Researcher: The binder covers a surface of helices and loops on an HTH araC/xylS-type domain-containing protein from Actinomycetes.

The target sequence is: MQLAFRRHLDLTPMAYLRQVRLGRAHEDLLAGGGPVTSVAHRWGYAHAGRFAVDYRRAYGVPPSETLRKNT

The starting nanobody is: QVQLVESGGGSVQAGGSLRLSCAASGTTYRFQLAGWFRQAPGKEREGVAALNNVNGKTYYADSVKGRFTVSLDNAKNTVYLQMNSLKPEDTALYYCAAAHSFRPSDDLESNMSYWGQGTQVTVSA

Modeller: Residues are numbered sequentially along each chain, without antibody numbering. Every structure and binding effect here comes from computed predictions of the interface, not from measurement.

Researcher: With the starting nanobody as the baseline, what do Val54Glu in CDR2 and Asp107Gln in CDR3 do?

Modeller: Predicted affinity falls. Val54 rests against target Gln19, while Asp107 only grazes target Leu3. The variant has no reliable placement, so its contacts are unknown. A charge may suit position 54 poorly, but the replacements cannot be separated.

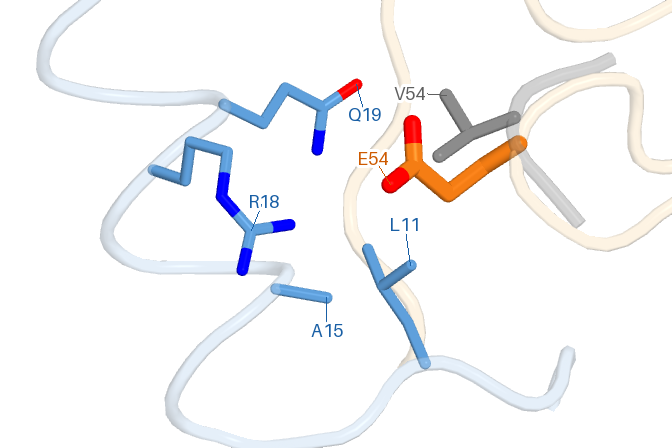
Val54Glu near target Ala15, Arg18 and Gln19, with the old side chain gray, the new one orange and target residues blue. The close-ups each come from a single predicted structure, whose polar contacts are dashed; the text goes by what most predictions agree on, which may be fewer bonds.

Researcher: What about Tyr29Met in CDR1 with Glu109Ser in CDR3?

Modeller: Predicted affinity is far lower, and the docking is uncertain. Tyr29 nestles among target His26, Leu30, Tyr59, Val61 and Thr66, whereas Glu109 hardly reaches target Gln2. Losing the ring from that largely nonpolar patch is the likelier cause.

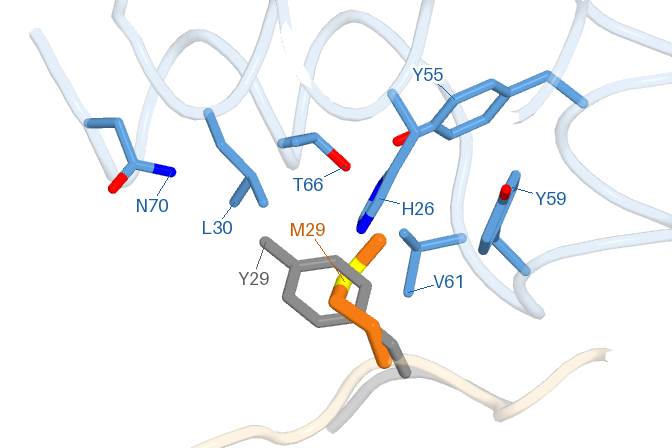
Tyr29Met beside target His26, Leu30, Tyr59, Val61 and Thr66.

Researcher: And Tyr29Leu with Asn111Lys in CDR3?

Modeller: The pair is expected to hurt badly, again without a dependable structure. Asn111 merely brushes target Leu9. Leucine keeps position 29 hydrophobic but lacks tyrosine's reach and flat face, which may be what matters.

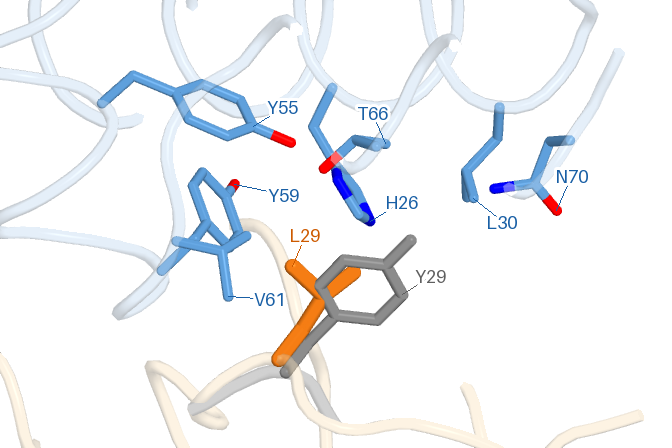
Tyr29Leu beside target His26, Leu30, Tyr59 and Val61.

Researcher: How does Val54Phe fare with Phe102Ile in CDR3?

Modeller: Predicted affinity rises sharply, and this becomes the baseline. Where valine meets only target Gln19, Phe54 also reaches Arg18, Leu22 and Ala58. Position 102 keeps target Gln19 and trades Leu9 for Phe5 and Val20. Binder Asn52 gains a hydrogen bond to target Gln19, though binder Tyr59 lets go of target Phe5 and Asp10. Better nonpolar packing plausibly explains the gain, but neither replacement is isolated.

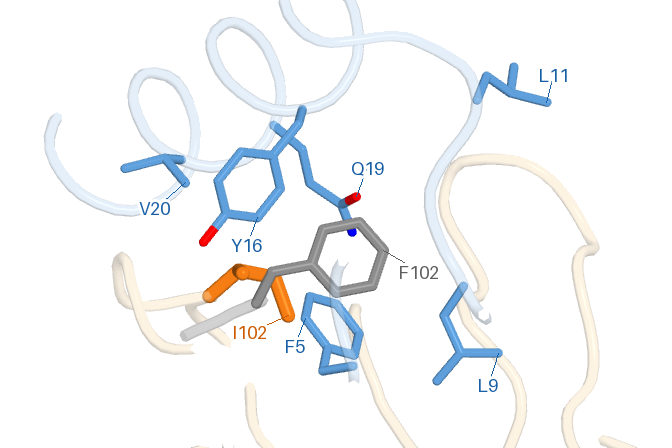
Phe102Ile among target Phe5, Leu9, Gln19 and Val20.

Researcher: What happens with Tyr29Met alongside His100Gln in CDR3?

Modeller: Predicted affinity drops steeply. Met29 retains target His26, Val61 and Thr66 but misses Leu30. Gln100 preserves the backbone hydrogen bond to target Tyr59 and adds a bond to His26. Elsewhere, binder Phe54 loses target Leu22. The new polar contact apparently cannot compensate for the lost packing.

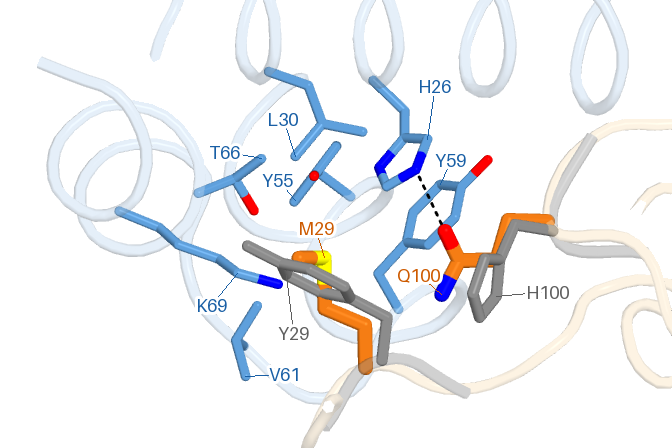
Tyr29Met and His100Gln near target His26, Leu30 and Tyr59.

Researcher: Suppose Gln32Lys in CDR1 accompanies Ile102Phe, which restores the original residue there?

Modeller: That is expected to hurt greatly, and no trustworthy arrangement emerges. In the baseline, Gln32 hydrogen-bonds to the backbone of target Ala58 and lies against Ala58 and Tyr59. Lysine could be awkward in that snug site, or giving up Ile102's fit could be responsible.

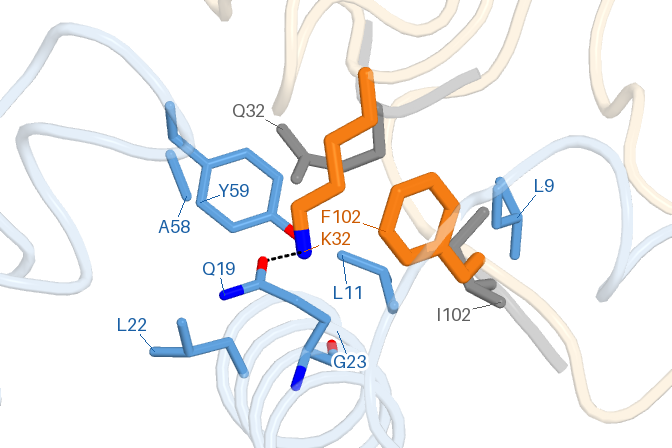
Ile102Phe and Gln32Lys near target Leu9, Gln19, Ala58 and Tyr59.

Researcher: What of Tyr29Val with Tyr59Arg in the binder's CDR2?

Modeller: Predicted affinity is much lower. Val29 touches only target Tyr59, abandoning His26, Leu30, Val61 and Thr66. Binder Arg59 loses target Leu3 but stays against His8 and Leu9, bonding to the His8 backbone. The larger loss of contact is at position 29, where valine seems too short.

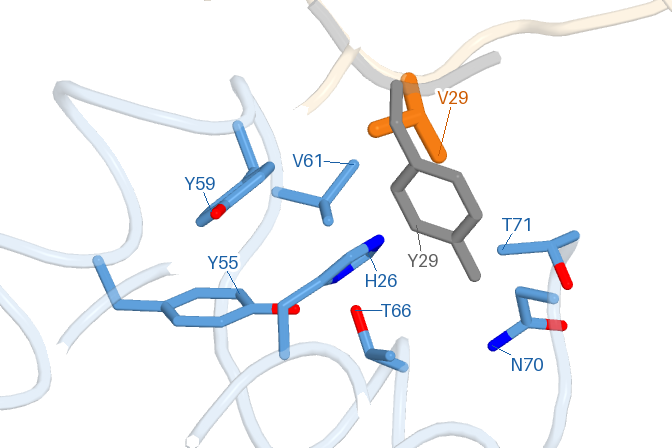
Tyr29Val near target His26, Tyr59, Val61 and Thr66.

Researcher: And the binder's Tyr59Val with Asp107Asn?

Modeller: Predicted affinity is essentially unchanged, so the baseline stays. Val59 touches target Leu3, His8 and Leu9 just as tyrosine does, while Asn107 eases away from target Gln2. This suggests that the ring at binder position 59 is dispensable here.

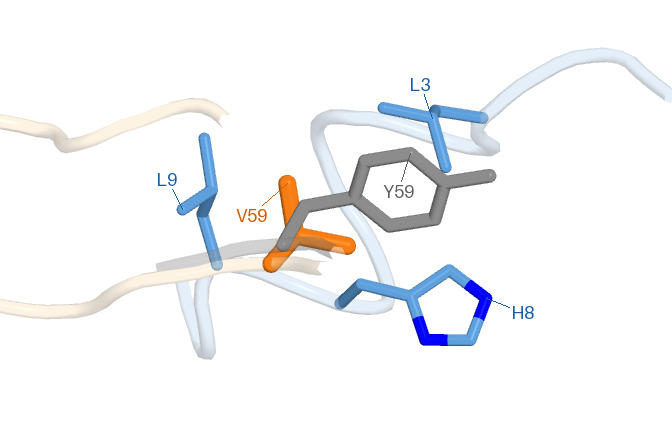
Binder Tyr59Val beside target Leu3, His8 and Leu9.

Researcher: How about Tyr29Ile with Lys57Val in CDR2?

Modeller: Together they are expected to hurt severely. Ile29 contacts target His26 and Tyr59 but leaves Leu30, Val61 and Thr66. Binder position 57 shifts from target Leu9 and Leu11 to Asp10. Both sites shed nonpolar partners, so either could contribute.

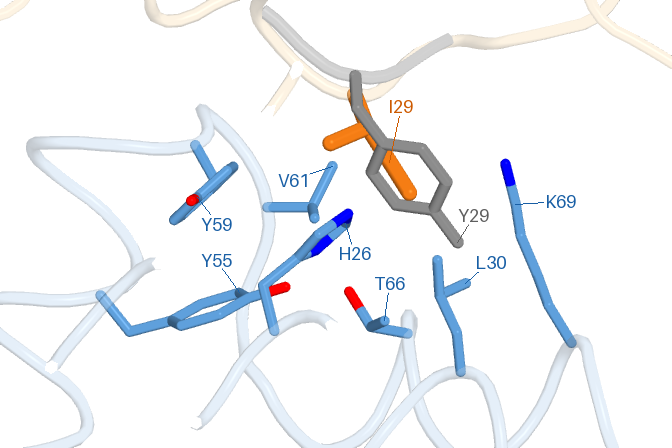
Tyr29Ile near target His26, Leu30, Tyr59 and Val61.

Researcher: What do Ser101His and Ile102Thr do in CDR3?

Modeller: Predicted affinity plunges, and the variant's position is unresolved. Ser101 sits close against target Gly23, hydrogen-bonding to its backbone and to Glu27. Histidine may crowd that spot, while threonine brings a hydroxyl to where Ile102 meets target Phe5 and Val20.

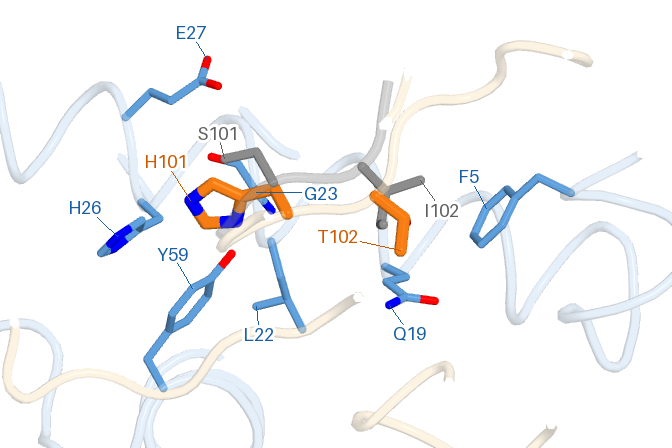
Ile102Thr and Ser101His, laid onto the baseline's pose, near target Phe5, Gln19, Gly23 and Glu27.

Researcher: And Gln32Arg with His100Pro?

Modeller: Predicted affinity is far lower, with no credible complex to inspect. Arginine, like lysine, puts a long, charged chain where Gln32 meets target Ala58. Proline lacks a backbone NH and restricts the loop, which could disrupt His100's backbone bond to target Tyr59.

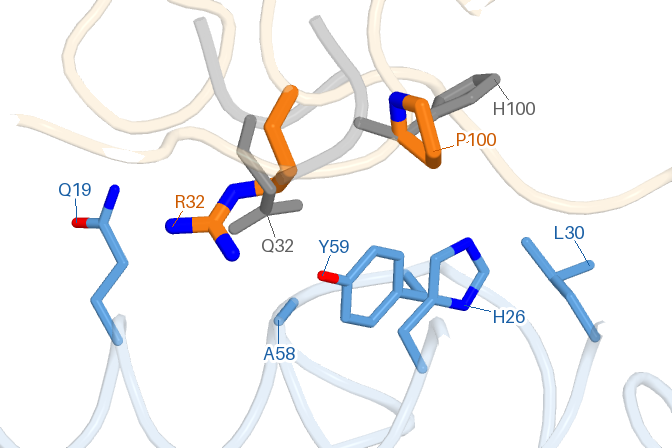
Gln32Arg and His100Pro near target His26, Ala58 and Tyr59.

Researcher: What comes of Ser101Arg with Asp107Gly?

Modeller: They are expected to hurt. Arg101 forms a salt bridge with target Glu27 but gives up serine's hydrogen bond to the Gly23 backbone. Gly107 leaves target Gln2, and binder Leu33 and Ile102 both lose target Phe5. The charge pairing seems insufficient to offset those changes.

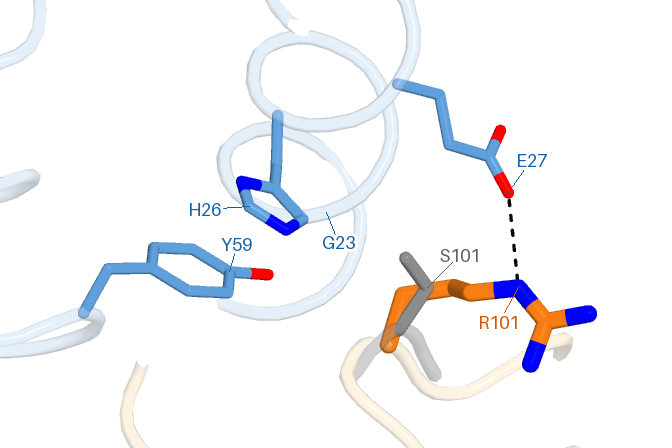
Ser101Arg beside target Gly23, His26 and Glu27.

Researcher: What about Asp106Tyr and Leu108Phe, further along CDR3?

Modeller: Predicted affinity falls, and the binder shifts on the target. In the baseline, Asp106 and Leu108 make backbone-to-backbone hydrogen bonds with target Phe5 and Leu3, respectively. Both bonds vanish: Tyr106 only skims target His8 and Leu9, while Phe108 leans on Phe5 and His8. The rings may be too bulky to let the backbones pair.

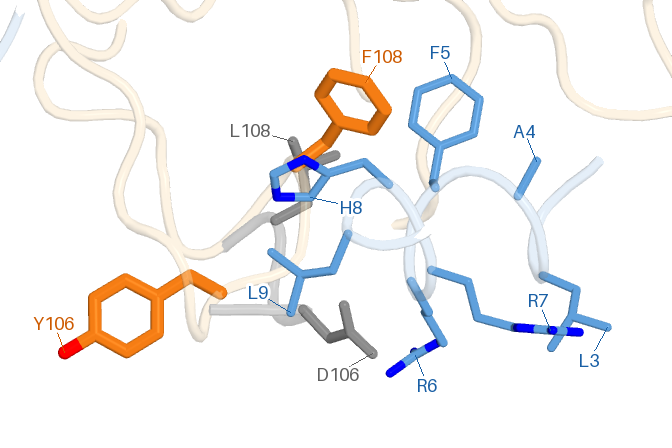
Leu108Phe and Asp106Tyr along target Leu3, Phe5, His8 and Leu9.

Researcher: What does Asn55Trp in CDR2 do alone?

Modeller: Predicted affinity is higher, making this the baseline. Asn55 hydrogen-bonds to the backbone of target Leu9. Trp55 instead spreads over target Leu11, Ala15 and Arg18, with hydrogen bonds to Gln19 and the Ala15 backbone. The gain belongs to this replacement, probably because tryptophan covers nonpolar surface while still offering a polar group.

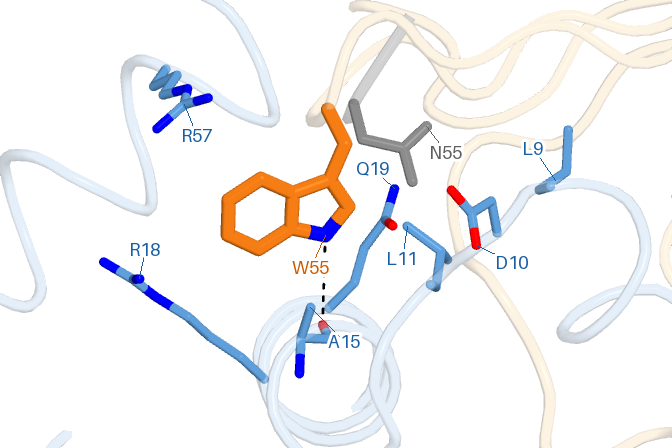
Asn55Trp among target Leu11, Ala15, Arg18 and Gln19.

Researcher: And Arg30Phe in CDR1 with Ser105Lys in CDR3?

Modeller: The pair is expected to help and is carried forward as the baseline. Phe30 loses arginine's hydrogen bond to the backbone of target Arg57, but still lies on Ala58, Tyr59 and Gly60 and keeps the backbone pairing with Tyr59. Lys105 retains serine's backbone bond to target Tyr16. Binder Tyr59 gains target Arg6 and a bond to the Leu9 backbone. Removing a positive charge near the target's arginines might help, though the contacts give no clear explanation.

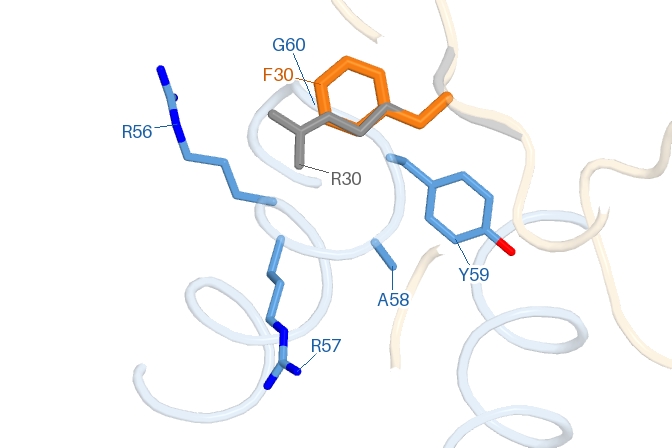
Arg30Phe beside target Arg57, Ala58, Tyr59 and Gly60.

Researcher: How do Tyr29Arg and Tyr59Gly fare in the binder?

Modeller: Predicted affinity is lower. Arg29 hydrogen-bonds to target His26 but loses Leu30, Tyr59, Val61 and Thr66. Binder Gly59 gives up target Arg6 and the bond to Leu9, which it now scarcely reaches. Both replacements remove packing, so they may share the cost.

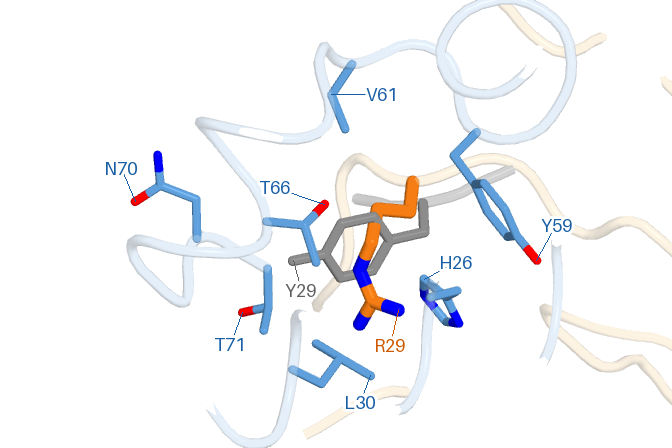
Tyr29Arg near target His26, Leu30, Tyr59 and Val61.

Researcher: Which design comes out best overall?

Modeller: The one carrying Arg30Phe, Val54Phe, Asn55Trp, Phe102Ile and Ser105Lys. Its predicted affinity is far above the starting nanobody's, and its interface is modelled with confidence.

Its sequence is: QVQLVESGGGSVQAGGSLRLSCAASGTTYFFQLAGWFRQAPGKEREGVAALNNFWGKTYYADSVKGRFTVSLDNAKNTVYLQMNSLKPEDTALYYCAAAHSIRPKDDLESNMSYWGQGTQVTVSA

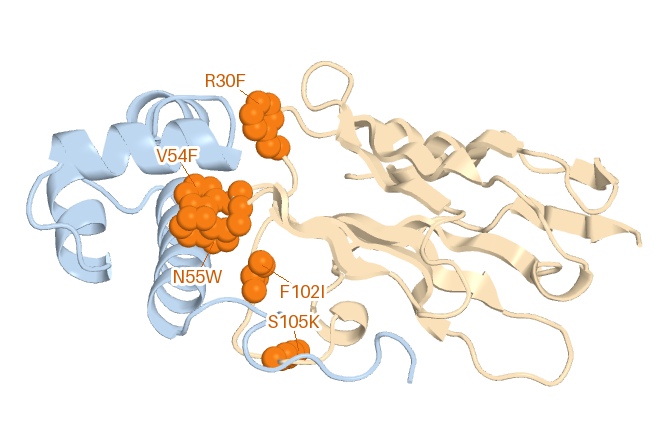
The whole final complex, with the target pale blue, the binder pale orange and side chains that differ from the start as orange spheres.

Researcher: So what does this target want from a binder?

Modeller: The predictions favor broad aromatic side chains on its helical surface: Tyr29 against target His26, Leu30, Tyr59, Val61 and Thr66, Phe54 against target Arg18, Leu22 and Ala58, and Trp55 over target Leu11 and Ala15. Every variant lacking Tyr29 has lower predicted affinity, although each also carries another replacement. Phe30 along target Ala58 to Gly60 and the branched, nonpolar Ile102 near target Leu9 and Gln19 complete that packing.

They also favor neutral, polar Gln32 by target Ala58, small Ser101 against target Gly23, and preserved backbone hydrogen bonds from binder positions 30, 100 and 106. Binder position 59 appears to tolerate valine. With the caution that these come from paired replacements, the changes to avoid are charges at binder positions 32 and 54, proline at 100, bulk at 101, a polar side chain at 102, and rings at 106 and 108.